User: How does this antibody Fv sit on its target, the ligand-binding domain of an AsnC/Lrp transcription regulator from Paracoccaceae?

Target: MTTPLFVQVRCKPGTTYDVAGQINLREFHSELYSTSGEFDLLVKIYPPEGRDIGHFVDESFGGIEGIERTLTTLTFKAF

Starting design: VH: QVQLQQSGPEVVKPGASVKMSCKASGYTSTSHHMHWVRQKPGQGLDWIGYIFPFDGTADYDEKFKGKATLTSDTSTSTAYMELSSLRSEDTAVYYCARKDPSNLDKDGKYYWGQGTLVTVSS VL: DIVMTQSPDSLAVSLGERVTMNCKSSQSLLFSNIKKNALAWYQQKPGQSPKLLIYWASDRASGVPDRFSGSGSGTDFTLTISSVQAEDVAVYYCQQAYSGYTFGGGTKLEIK

Expert: The heavy chain (HC) covers the target's Glu27–Ser30 stretch and Tyr46, while the light chain (LC) lies along the helix bearing Asp18 and Leu25. HC His35, HC Tyr110 and LC Tyr101 hydrogen-bond to the target's Glu27. Numbering is sequential along each chain. All structures and binding changes here are computed, not measured in a lab.

User: With this design as the reference, take LC Ser32 in CDR-L1, which grazes the target's Asp18. Which way would S32Q move binding?

Expert: Probably nowhere; the prediction stays flat. Gln32 hydrogen-bonds to Asp18 through its backbone, so the longer side chain seems to add little.

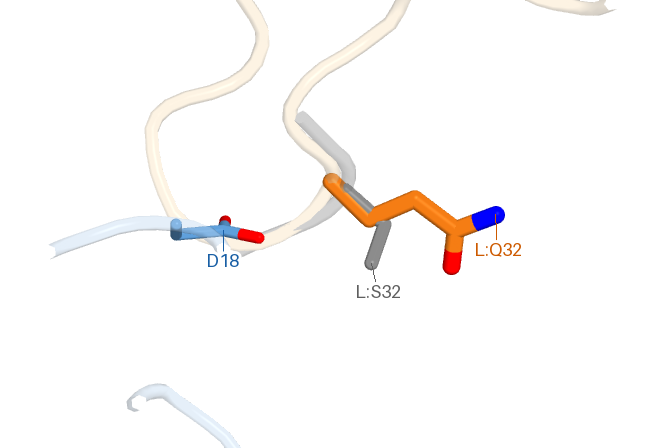
LC S32Q beside target Asp18, with the old side chain gray, the new one orange and target residues blue. These views use one predicted model apiece and draw its polar contacts as dashes; the description keeps to bonds found in a majority of the models.

User: HC Phe52 in CDR-H2 rests against the target's His29, Ser30 and Tyr46. Verdict on F52L?

Expert: Detrimental, by prediction. Leucine reaches only Ser30, and HC His33 and Asp55 lose hydrogen bonds to Glu27 and Ser30. The broad aromatic ring probably steadies this patch.

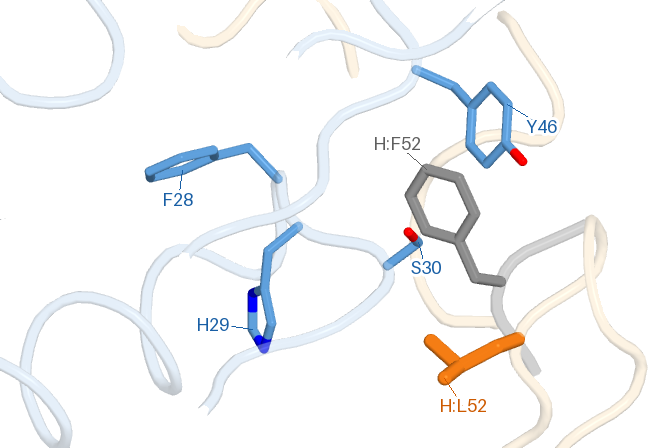
HC F52L with target His29, Ser30 and Tyr46.

User: Nearby, HC Asp55 hydrogen-bonds to the target's Ser30, touches Tyr46 and sits near the like-charged Glu31. Does D55Y weaken or strengthen the grip?

Expert: It greatly weakens the predicted grip. Tyrosine keeps only the Tyr46 contact, and CDR-H1 loosens from Glu27 and Phe28. Its bulk may unseat the neighboring loop.

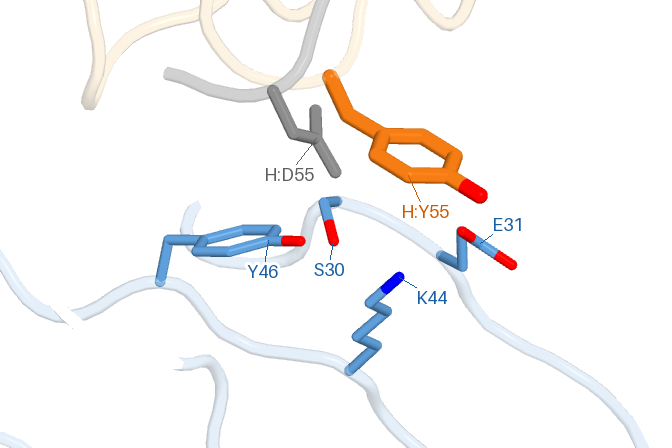
HC D55Y with target Ser30, Glu31, Lys44 and Tyr46.

User: HC Ser31 in CDR-H1 touches the target's Pro48. Where would S31N take binding?

Expert: Most likely nowhere, in the model. Asparagine hydrogen-bonds to the Tyr46 backbone instead, apparently an even trade.

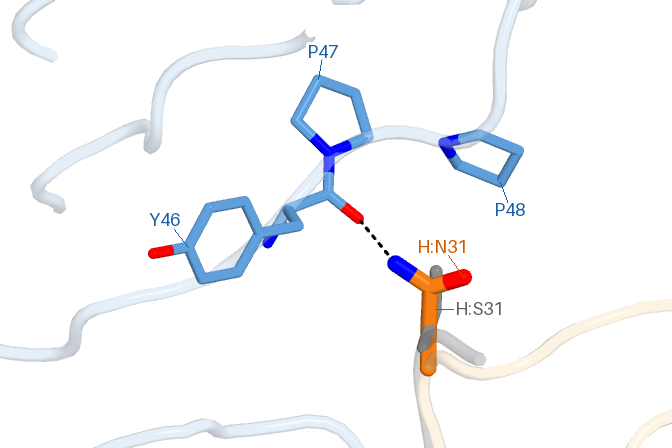
HC S31N with target Tyr46, Pro47 and Pro48.

User: LC Ala97 in CDR-L3 just brushes the target's Leu25. Verdict on A97S?

Expert: Predicted neutral. Serine brushes Leu25 too, and is probably small enough to disturb nothing.

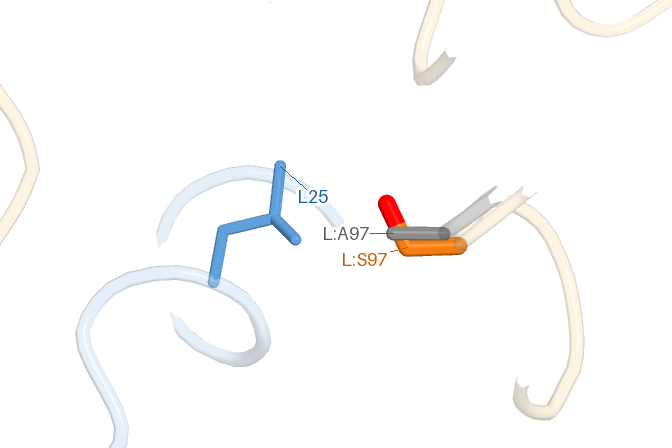
LC A97S beside target Leu25.

User: One mutant combines HC D55P, LC S32Y and LC Y101R. The old residues respectively bond to the target's Ser30, graze Asp18 and bond to Glu27. Weaker or stronger?

Expert: Neither; the modelled grip is essentially unchanged. Pro55 keeps only the Tyr46 contact, Tyr32 still grazes Asp18, and Arg101 in CDR-L3 forms a salt bridge with Glu27. Gains and losses may cancel, but they cannot be separated.

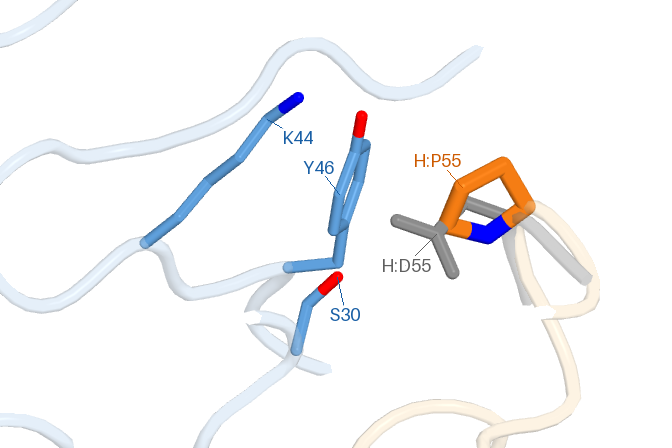
HC D55P with target Ser30, Lys44 and Tyr46.

User: HC Asp107 in CDR-H3 has no lasting target contact. Which direction would binding move with D107F?

Expert: Upward, the prediction says. Phenylalanine settles against the target's Leu25, while HC Lys99 and Leu104 gain packing on Arg26. Covering that hydrophobic leucine plausibly anchors the loop. This mutant becomes the reference.

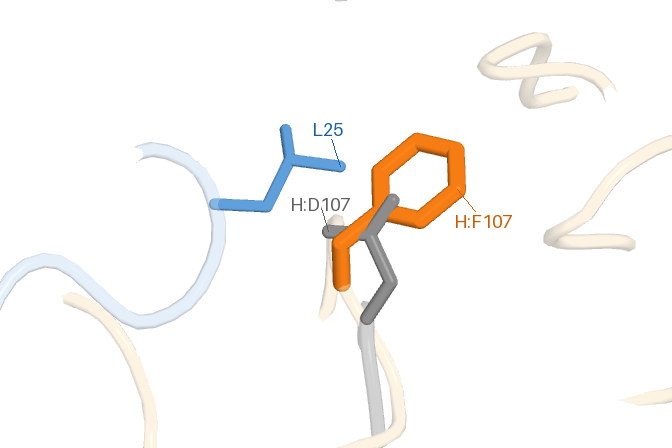
HC D107F beside target Leu25.

User: HC Ser31 now bonds to the target's Tyr46 backbone as well as touching Pro48. Verdict on S31G?

Expert: Neutral, as modelled. Glycine only skims Glu27, Phe28 and Tyr46, while HC Asp55 gains a salt bridge to Lys44. The serine's contacts appear dispensable.

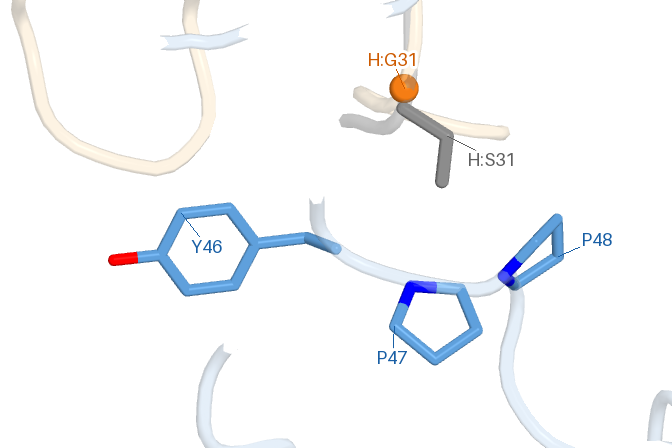
HC S31G with target Tyr46, Pro47 and Pro48.

User: Next come HC S31L, HC H35Y and LC N33R together. Besides those Ser31 contacts, His35 in CDR-H1 bonds to the target's Glu27, and Asn33 in CDR-L1 engages Gly14, Thr15 and Asp18. Does the grip weaken or strengthen?

Expert: It is predicted to weaken sharply. Leu31 meets Pro48 and Phe56 but loses the Tyr46 bond, Tyr35 still bonds to Glu27, and Arg33 loses the side-chain bond to Asp18. Larger residues may crowd the interface, though none can be singled out.

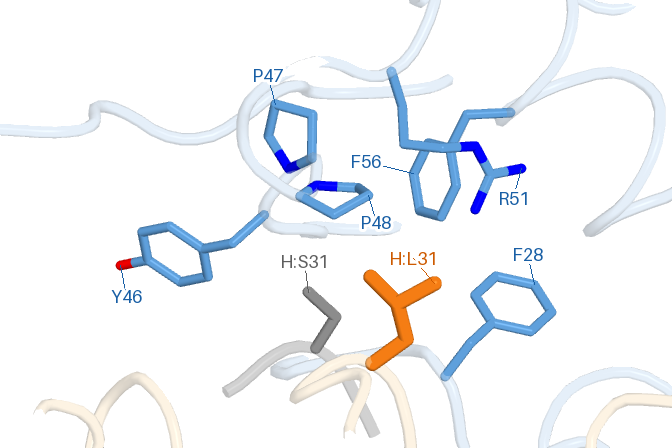
HC S31L with target Tyr46, Pro48 and Phe56.

User: HC His33 in CDR-H1 lies against the target's Glu27 and bonds to the backbone there and at His29. Which way would H33R move binding?

Expert: It probably stays level in the model. Arginine loses the Glu27 backbone bond but still lies against that residue and bonds to His29, which may suffice.

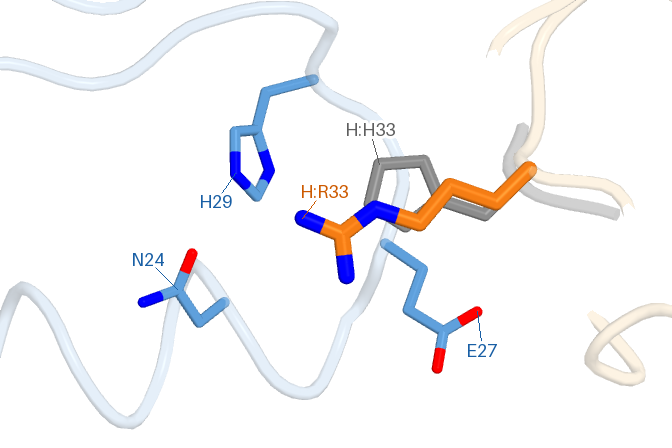
HC H33R with target Asn24, Glu27 and His29.

User: HC Tyr50 in CDR-H2 skims the target's His29, LC Phe31 in CDR-L1 covers Asp18 and Gly21, and LC Trp56 in CDR-L2 touches Leu25. Verdict on Y50L, F31Y and W56I together?

Expert: Strongly detrimental, by prediction. Tyr31 keeps its contacts and adds Leu25, but Leu50 and Ile56 fall out of contact, and HC His33 loses its Glu27 backbone bond. Losing the large rings is a plausible cause, though no change is isolated.

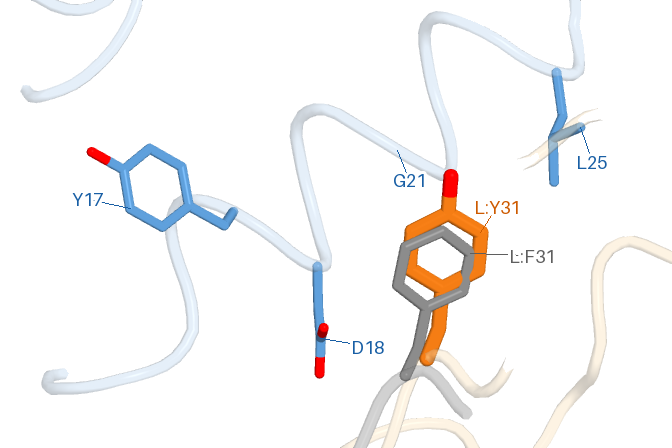
LC F31Y with target Asp18, Gly21 and Leu25.

User: HC His32 in CDR-H1 leans on the target's Phe28. Does H32Y loosen or tighten the grip?

Expert: It tightens the predicted grip, and this mutant becomes the reference. Tyrosine also leans on Phe28, while LC Tyr101 loses its Glu27 bond. The contacts don't explain the gain, though tyrosine may suit an aromatic neighbor better.

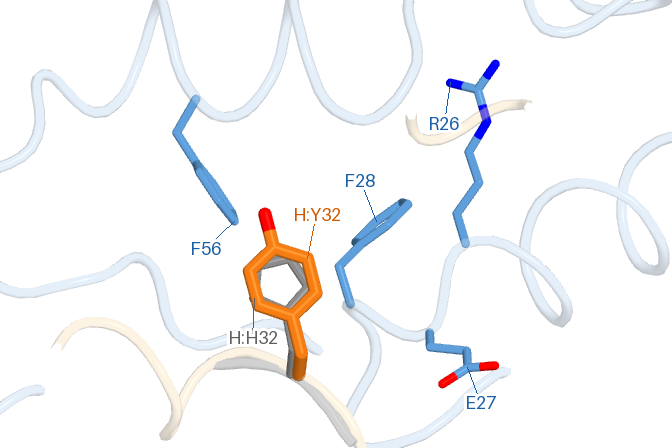
HC H32Y with target Arg26, Glu27, Phe28 and Phe56.

User: LC Tyr101 now only brushes the target's Asn24, Leu25 and Glu27. Where would Y101F send binding?

Expert: Probably nowhere, as computed. Phenylalanine makes no lasting contact, suggesting the hydroxyl contributes little in this reference.

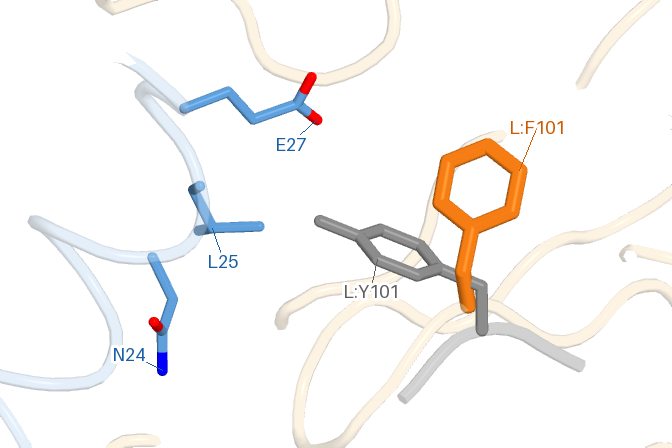
LC Y101F with target Asn24, Leu25 and Glu27.

User: HC His35 still touches and bonds to the target's Glu27. Verdict on H35K?

Expert: Predicted neutral. Lysine forms a salt bridge with Glu27 and LC Tyr101 regains its bond there, but HC Lys99 releases the Leu25 backbone. These shifts may offset each other.

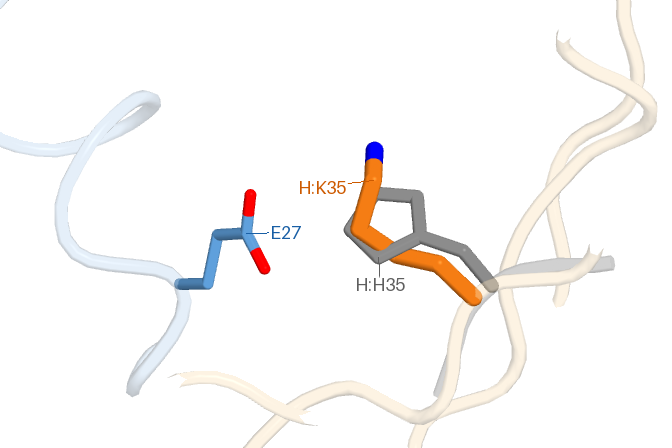
HC H35K beside target Glu27.

User: HC Lys99 in CDR-H3 bonds to the target's Leu25 backbone and runs along Arg26 and Glu27. Is K99R weaker or stronger?

Expert: Neither, in the prediction. Arginine keeps those contacts and adds a bond to the Arg26 backbone. Either long, positive side chain seems to serve.

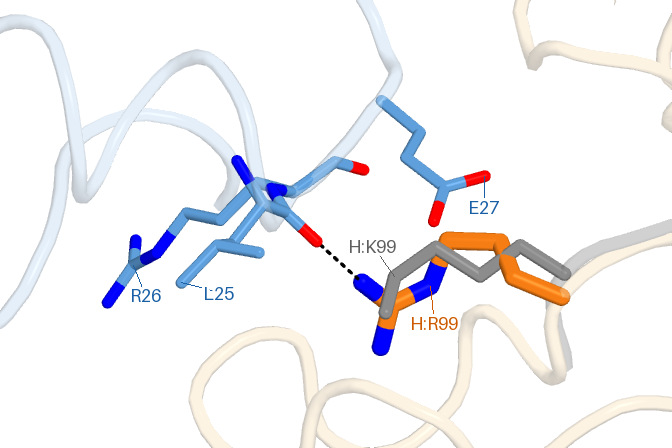
HC K99R with target Leu25, Arg26 and Glu27.

User: Back to LC Ala97, at the edge of the target's Leu25. Which direction would binding move with A97F?

Expert: Steeply downward, the model predicts. The ring presses on Leu25, but HC Lys99 loses its packing on Arg26 and Glu27, and HC Leu104 its packing on Arg26. Unlike serine, phenylalanine probably pushes CDR-H3 aside.

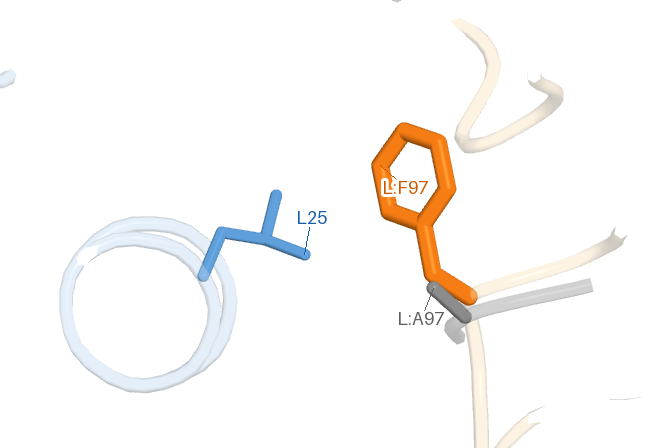
LC A97F beside target Leu25.

User: LC Phe31 lies over the target's Asp18 and Gly21. Verdict on F31S?

Expert: Detrimental, as modelled. Serine merely grazes Asp18. Glycine leaves a flat patch on the helix, which a ring can presumably cover and serine cannot.

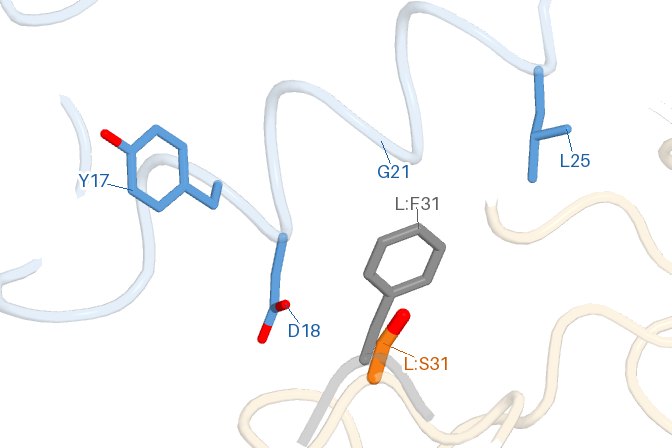
LC F31S with target Asp18, Gly21 and Leu25.

User: Consider HC Y110L with LC S99N and LC Y101R. Tyr110 in CDR-H3 bonds to the target's Glu27, Ser99 in CDR-L3 has no lasting contact, and Tyr101 brushes Asn24, Leu25 and Glu27. Does the grip weaken or strengthen?

Expert: The predicted grip strengthens, and all three changes are kept. Leu110 and Asn99 make no steady contact, but Arg101 and HC Lys109 form salt bridges with Glu27. Charge pairing may explain the gain, yet Y101R also appears in an earlier neutral mutant and cannot take sole credit.

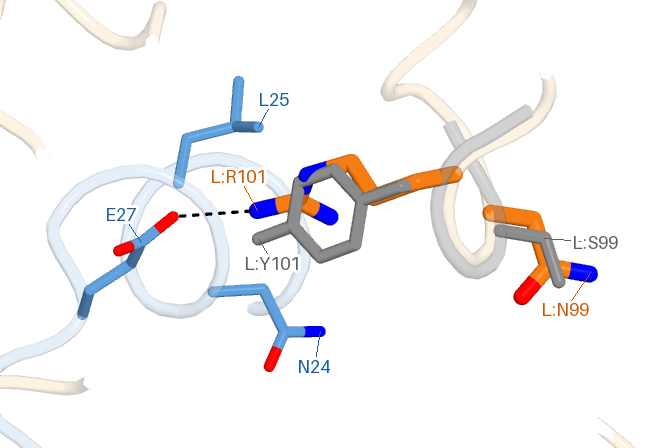
LC Y101R and S99N with target Asn24, Leu25 and Glu27.

User: Which design is best overall?

Expert: That last mutant, carrying HC H32Y, D107F and Y110L plus LC S99N and Y101R. Its modelled interface is confident, and its predicted binding is far better than the starting design's.

Final design: VH: QVQLQQSGPEVVKPGASVKMSCKASGYTSTSYHMHWVRQKPGQGLDWIGYIFPFDGTADYDEKFKGKATLTSDTSTSTAYMELSSLRSEDTAVYYCARKDPSNLDKFGKLYWGQGTLVTVSS VL: DIVMTQSPDSLAVSLGERVTMNCKSSQSLLFSNIKKNALAWYQQKPGQSPKLLIYWASDRASGVPDRFSGSGSGTDFTLTISSVQAEDVAVYYCQQAYNGRTFGGGTKLEIK

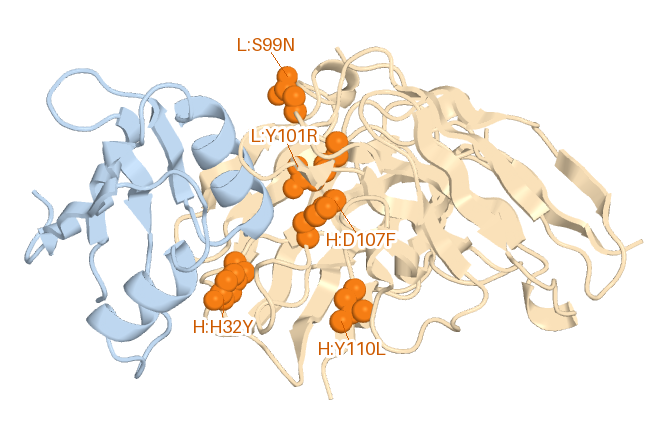
The whole final complex, with the target pale blue, the binder pale orange and side chains that differ from the start as orange spheres.

User: So what does this target want from a binder?

Expert: The predictions favor surrounding the target's Glu27 with hydrogen-bond donors and positive charges, here HC His35, HC Lys109 and LC Arg101, although an added salt bridge does not always help. They also favor aromatic rings: HC Phe107 and probably LC Trp56 on Leu25, HC Tyr32 on Phe28, HC Phe52 across His29, Ser30 and Tyr46, and LC Phe31 over Asp18 and Gly21. HC 99 suits lysine or arginine, while HC 31 and LC 32 tolerate some variation.

Avoid trimming the rings at HC 52 and LC 31, and keep bulky aromatics out of HC 55 and LC 97, where they appear to dislodge neighboring contacts.